Client: What is the target, and where does the binder sit?

Consultant: It is a phage tail protein from Campylobacterota. The site spans strands, loops and a helix near the end of the chain.

The target, possibly one domain of the protein: MNYAALLRGKDVFVEGIGFIGKVGDIELPKISFKQADVNNMKIDTGVLEPMEAKLTLNELNDILWTAVSKRLKDMPTFVVKASAVSDGVETSIYVEMSGWVSESENPVKNVGDAIEVTLNINVQTYRLEIDGKEKYGIDIPNYICKIDGVDTYETLRKHIM

The starting minibinder, of 63 residues: SAAAALRRAVIETVRDNLRLFLDPAPLREFDRYLEEHGDPDVEQLLRARARIARRARRRRRRR

Binder helix 1 lies along target Lys34, Ile43, Val47 and Pro50, the following loop reaches target Trp100, and helix 3 covers target Pro141, Tyr143 and Leu156. Every structure and binding effect discussed here is computed, not measured.

Client: What does p.Phe21Ala/p.Leu22Asn/p.Arg60Ala do?

Consultant: It ranks worse than the start. Binder Phe21 and Arg60 originally rest on target Trp100, and Leu22 on target Ser102. The mutant has no reliable pose, perhaps because that patch loses too much cover at once.

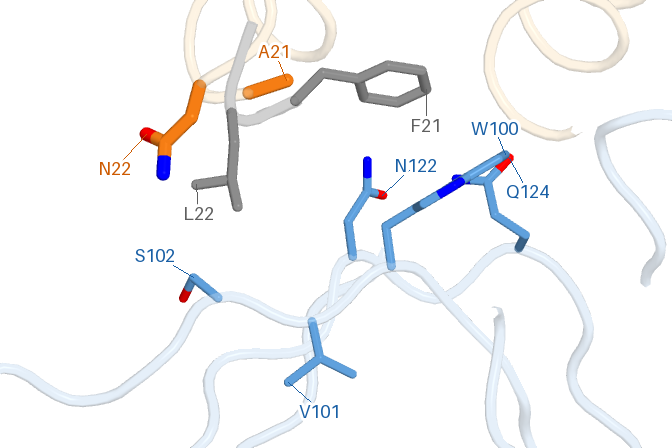
Binder p.Leu22Asn and p.Phe21Ala overlaid on the earlier pose near target Trp100 and Ser102, with old side chains gray, new ones orange and target residues blue. These views use one predicted model apiece and draw its polar contacts as dashes; the description keeps to bonds found in a majority of the models.

Client: And p.Leu6Ile/p.Asp16Glu/p.Phe21Ala?

Consultant: Predicted binding is far stronger. Binder Ile6 keeps target Ile43 and adds Ala36, so its branched shape may suit this nonpolar patch. Glu16 stays on target Pro50, while Ala21 only grazes target Trp100 and Gln124. The pose shifts, bringing binder Asn17 against target Ile140 but off Pro50. No substitution earns the credit alone, and all three carry forward as the current lead.

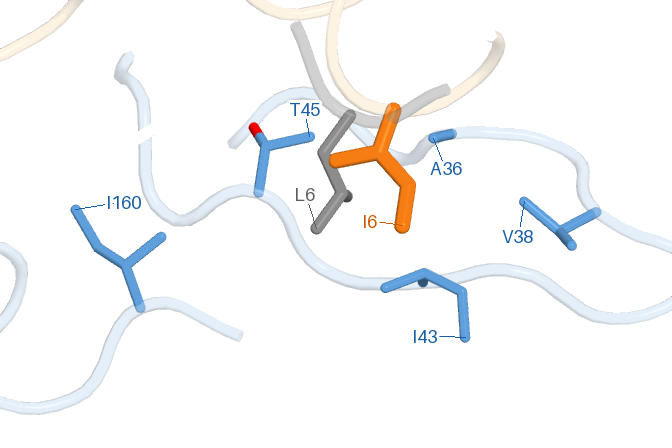
Binder p.Leu6Ile beside target Ala36, Val38 and Ile43.

Client: How does p.Ala2Gln/p.Ala4Glu/p.Ala53Val compare with that?

Consultant: It ranks far worse, with no dependable pose. In the current lead, binder Ala53 sits against target Asn142, Ala2 skims target Val38, and Ala4 has no steady partner. Valine might crowd its spot, but these contacts leave the size of the drop unexplained.

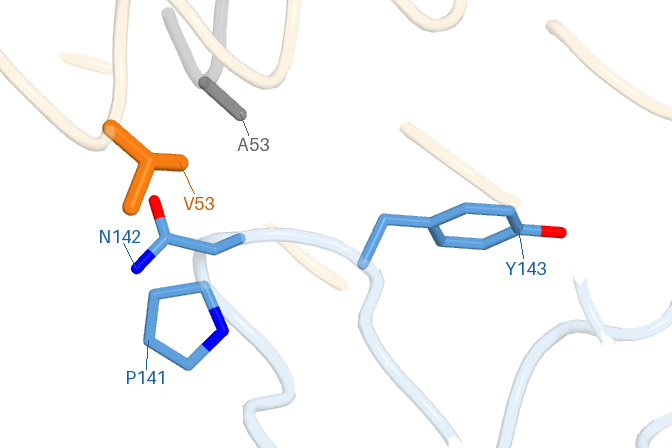
Binder p.Ala53Val near target Pro141, Asn142 and Tyr143.

Client: What about p.Ile6Leu/p.Leu22Asn/p.Val42Pro?

Consultant: Predicted binding is much weaker, and the placement is uncertain. The mutant alters binder Ile6 on target Ala36 and Ile43, Leu22 on target Leu72 and Trp100, and Val42 on target Ile160. Proline lacks a backbone amide hydrogen and could disturb the start of helix 3.

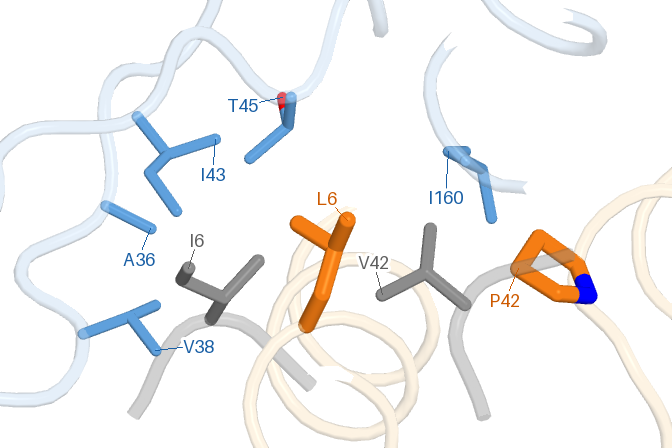
Binder p.Ile6Leu and p.Val42Pro with target Ala36, Ile43 and Ile160.

Client: Where does p.Ala5Val/p.Leu22Ala/p.Ala50Arg land?

Consultant: It ranks far worse, without a trustworthy pose. Binder Ala50 lies against target Tyr143, where a long, charged arginine may not fit. Shortening Leu22 could also sacrifice packing on target Leu72 and Trp100. Ala5 makes only glancing contact.

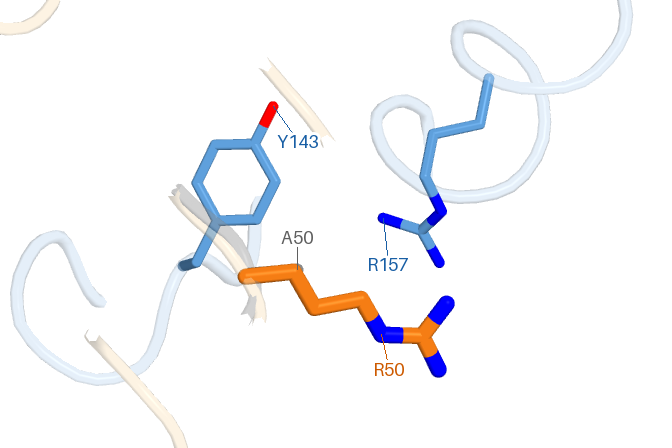
Binder p.Ala50Arg overlaid on the earlier pose near target Tyr143 and Arg157.

Client: And p.Thr13Ala/p.Val42Pro/p.Arg60Ala?

Consultant: This also ranks far worse and cannot be placed reliably. In the current lead, binder Thr13 touches target Lys34 and Val47, Val42 meets target Ile160, and Arg60 hydrogen-bonds to target Asn142. Both mutants with Pro42 fare badly, which makes it a suspect.

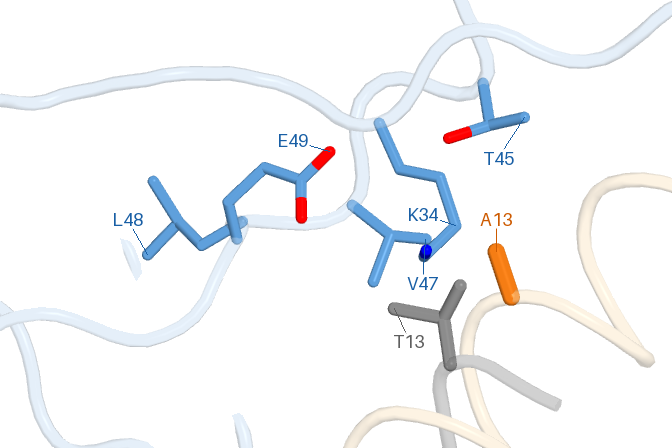
Binder p.Thr13Ala beside target Lys34 and Val47.

Client: What happens with p.Ala5Ile/p.Ile6Val/p.Leu22Gly?

Consultant: Predicted binding is far weaker, with no clear pose. Valine at binder position 6 may fall short of target Ala36 and Ile43. Glycine removes the side chain lying on target Leu72 and Trp100 and may loosen the loop, while Ile5 adds bulk near target Asp37.

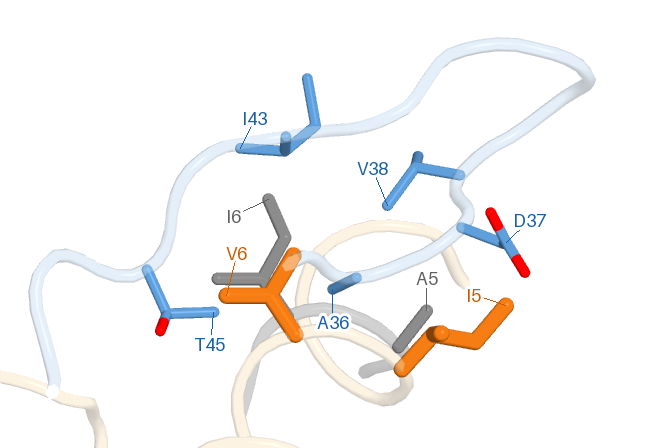
Binder p.Ile6Val and p.Ala5Ile near target Ala36, Asp37, Val38 and Ile43.

Client: How about p.Leu22Asn/p.Asp39Gly/p.Arg60Ala?

Consultant: It ranks better and becomes the current lead. Binder Asn22 keeps target Trp100 but leaves Leu72, and Ala60 gives up the hydrogen bond to target Asn142. Position 39 has no steady contact either way, though glycine may ease the turn before helix 3.

In the shifted pose, binder Ile6 gains target Val38, Val14 gains target Tyr143, and Asn17 regains target Pro50, while Leu46 leaves target Leu156. This design contains all three substitutions of the first mutant, so their effect seems to depend on their company.

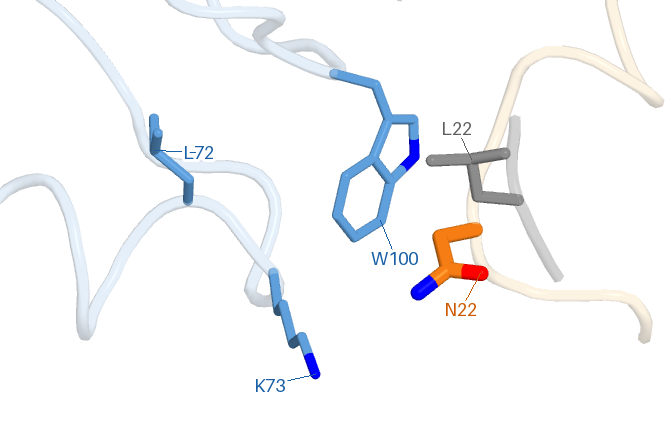
Binder p.Leu22Asn near target Leu72, Lys73 and Trp100.

Client: What does p.Ala2Arg/p.Tyr33Phe/p.Ala53Val do from there?

Consultant: It ranks worse. The binder adopts a different pose, with Arg2 on target Val38 and the previously free position 53 against target Trp100, Gln124 and Pro141. However, Phe33 loses the contact that Tyr33 makes with target His159 and Ile160. The new packing apparently does not make up for the rearrangement.

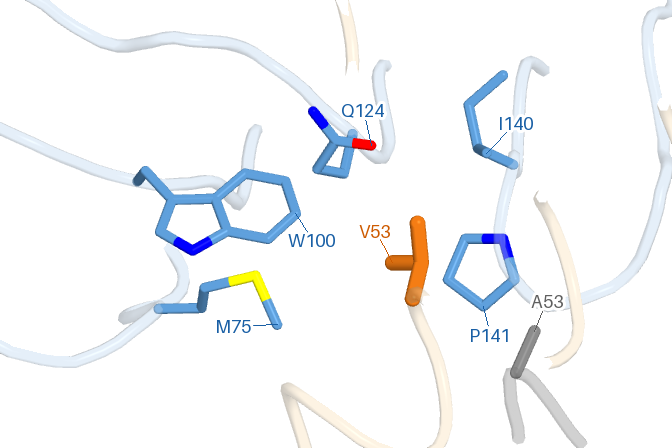
Binder p.Ala53Val near target Trp100, Gln124 and Pro141, with the old binder overlaid on the new pose.

Client: And p.Ala3Glu/p.Ala53Val/p.Arg57Leu?

Consultant: Predicted binding is about the same, so the current lead stays. None of these positions has a steady partner beforehand. Binder Val53 now reaches target Gln124, Ile140 and Pro141, Leu57 finds target Met75, and Glu3 remains free. The pose shifts, and helix 1 loses contacts with target Val38, Val47 and Tyr143, which may cancel the gains.

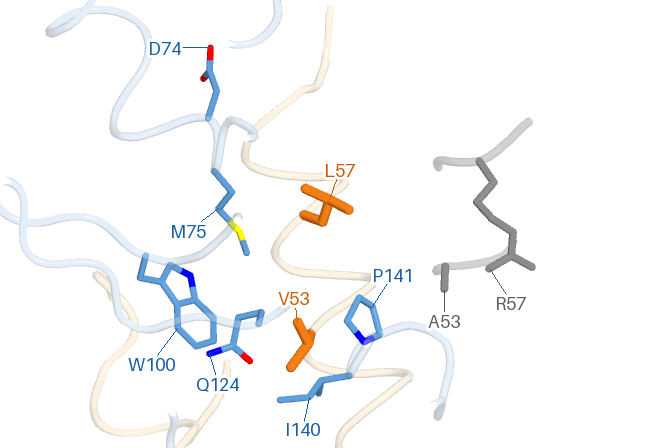
Binder p.Ala53Val and p.Arg57Leu near target Met75, Gln124, Ile140 and Pro141, with the old binder overlaid on the new pose.

Client: What about p.Thr13Ala/p.Arg49Gln/p.Arg57Leu?

Consultant: It ranks about level and is not kept. Binder Ala13 holds target Lys34 but loses Val47. Gln49 trades arginine's salt bridge with target Asp44, and its packing on Phe33 and Gly46, for target Ile140. Leu57 again meets target Met75. As the pose shifts, binder Glu12 pairs with target Lys34 and Asn17 hydrogen-bonds to target Asn122 and Gln124, possibly compensating.

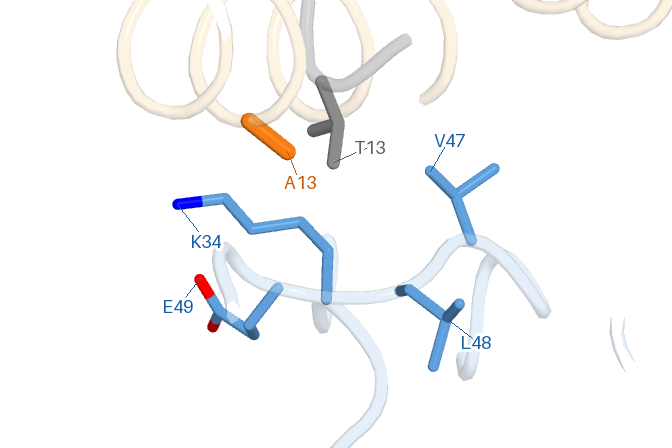
Binder p.Thr13Ala with target Lys34, Val47 and Glu49.

Client: How does p.Val14Ile/p.Asn22Leu/p.Gln44Glu fare?

Consultant: Predicted binding is much weaker, and no firm pose emerges. Binder Val14 rests on target Tyr143, where isoleucine could crowd it. Gln44 hydrogen-bonds to target His159, and glutamate swaps its amide for a negative charge. Leucine at 22, by target Trp100, is tolerated in earlier leads, so it is a less obvious cause.

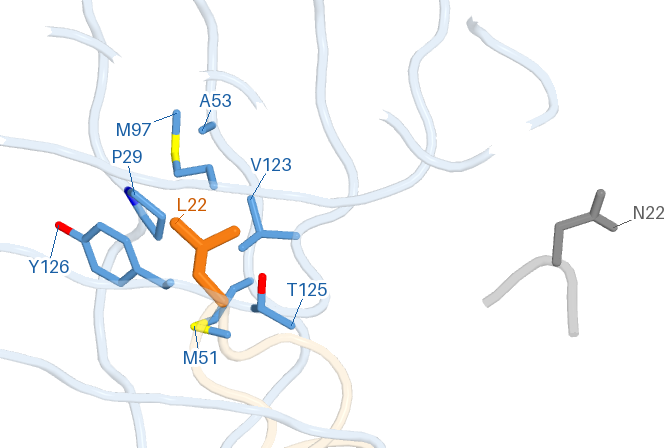
Binder p.Asn22Leu overlaid on the earlier pose near target Met51, Met97 and Tyr126.

Client: And p.Asn22Ser/p.Leu45Lys/p.Arg49Glu?

Consultant: This ranks far worse, with its placement unresolved. Binder Glu49 would face the like-charged target Asp44, which may cost more than neutral glutamine does. Lys45 puts a charge where leucine lies on target Thr155 and Leu156, and Ser22 offers less surface to target Trp100.

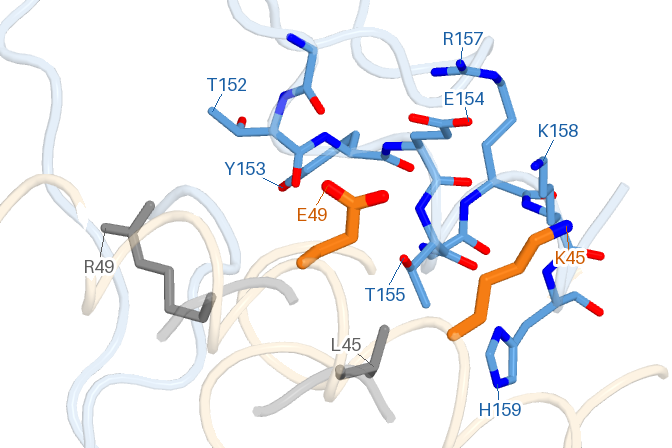
Binder p.Arg49Glu and p.Leu45Lys overlaid on the earlier pose near target Thr155, Leu156 and Arg157.

Client: What comes of p.Ala9Gly/p.Leu20Arg/p.Gln44Asn?

Consultant: Far weaker binding is predicted, with no reliable pose. Binder Gly9 removes a methyl group from target Lys34 and Ala36 and may destabilize helix 1. Arg20 replaces nonpolar cover on target Pro50, and Asn44 may be too short to reach target His159.

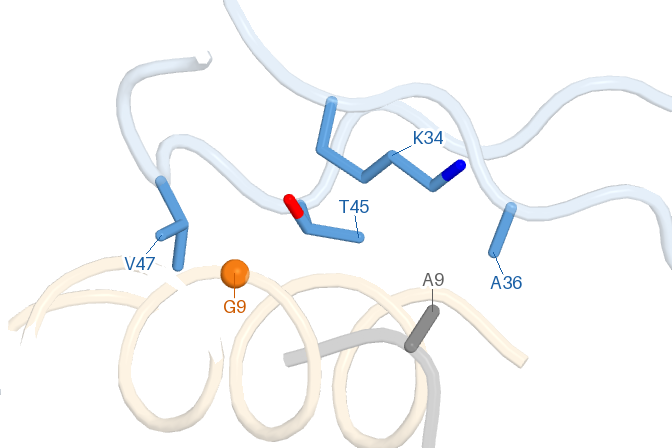
Binder p.Ala9Gly overlaid on the earlier pose beside target Lys34 and Ala36.

Client: How about p.Ala2Glu/p.Asn17Gln/p.Asn22Glu?

Consultant: It ranks far worse and lacks a dependable pose. Binder Asn17 fits against target Pro50 and Ile140, hydrogen-bonding to the target Leu48 backbone and, through its own backbone, to target Gln124. An extra methylene could misplace its amide. The mutant also brings negative charges near target Val38 and Trp100.

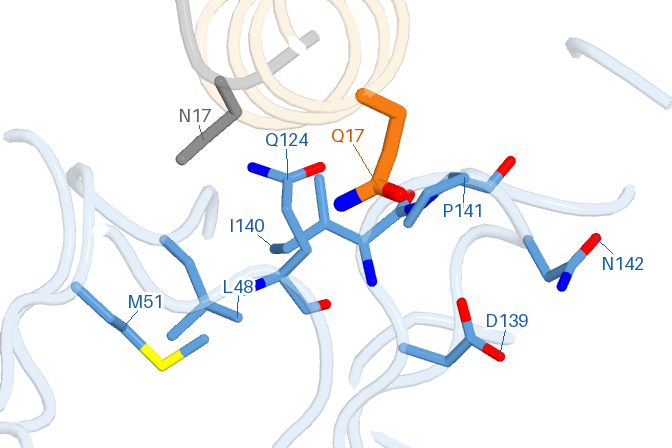
Binder p.Asn17Gln overlaid on the earlier pose near target Leu48, Gln124 and Ile140.

Client: And p.Ile6Leu/p.Asn17Ile/p.Leu20Ile?

Consultant: Predicted binding is again much weaker, and the pose is uncertain. The side chain of binder Ile17 cannot hydrogen-bond to the target Leu48 backbone. The other substitutions preserve size but move the branch point, possibly spoiling the fit of position 6 on target Val38 and Ile43 and of position 20 on target Pro50.

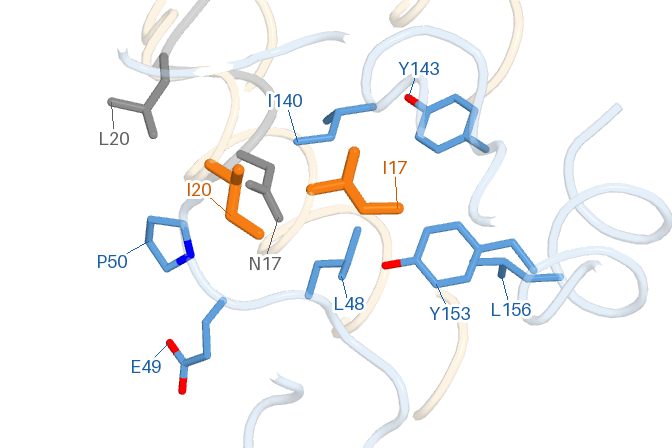
Binder p.Asn17Ile and p.Leu20Ile near target Leu48, Pro50 and Ile140.

Client: What does p.Ile6Leu/p.Ala9Gly/p.Arg55Gln do?

Consultant: It ranks far worse, with no clear placement. Binder Arg55 only brushes target Val150, so suspicion falls on positions 6 and 9, which together cover target Lys34, Ala36, Val38 and Ile43. Every mutant restoring Leu6 or introducing Gly9 fares badly, though neither change appears alone.

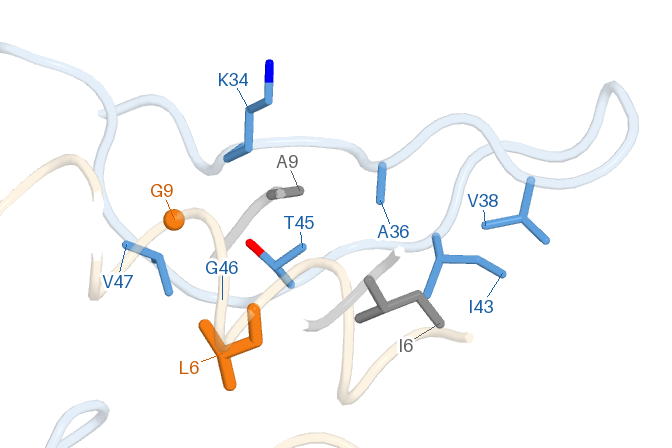
Binder p.Ile6Leu and p.Ala9Gly overlaid on the earlier pose near target Lys34, Ala36, Val38 and Ile43.

Client: Which design is best overall?

Consultant: The current lead, p.Leu6Ile/p.Asp16Glu/p.Phe21Ala/p.Leu22Asn/p.Asp39Gly/p.Arg60Ala. It ranks far better than the start, and its interface is predicted with confidence.

Its sequence is: SAAAAIRRAVIETVRENLRLANDPAPLREFDRYLEEHGGPDVEQLLRARARIARRARRRARRR

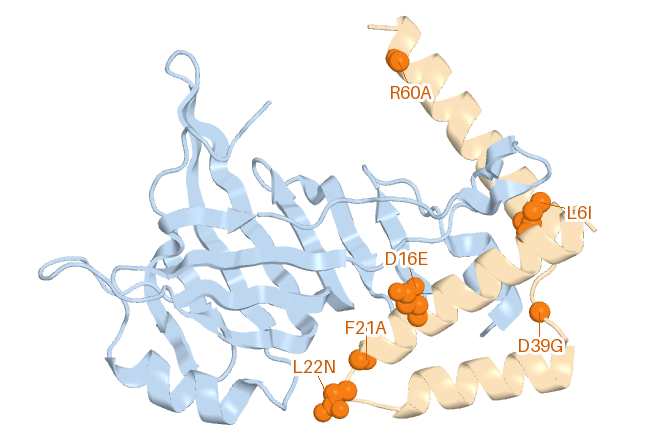
The whole final complex, with the target pale blue, the binder pale orange and side chains that differ from the start as orange spheres.

Client: So what does this target want from a binder?

Consultant: Along helix 1, the predictions favor nonpolar packing: binder Ile6 on target Val38 and Ile43, a small Ala9 by target Lys34 and Ala36, Val10 on target Val47, Val14 on target Tyr143, and Leu20 on target Pro50. Among these, binder Asn17 offers a short amide to the target Leu48 backbone. In the loop, they favor binder Ala21 by target Gln124 and Asn22 on target Trp100, depending on the surrounding sequence.

At the target's helix, the favored arrangement has binder Phe30 and Tyr33 on Ile160, Gln44 hydrogen-bonding to His159, and Leu45 on Leu156. Binder Arg49 and Arg59 pair with target Asp44 and Asp148, although Gln49 is tolerated in one combination.

The predictions argue against glycine at binder position 9, proline at 42, lysine at 45, glutamate at 49, arginine at 20 or 50, and replacing Ile6 or Asn17. Extra nonpolar contacts at 53 and 57 bring no net gain. Every mutant combines substitutions, so each preference remains an inference.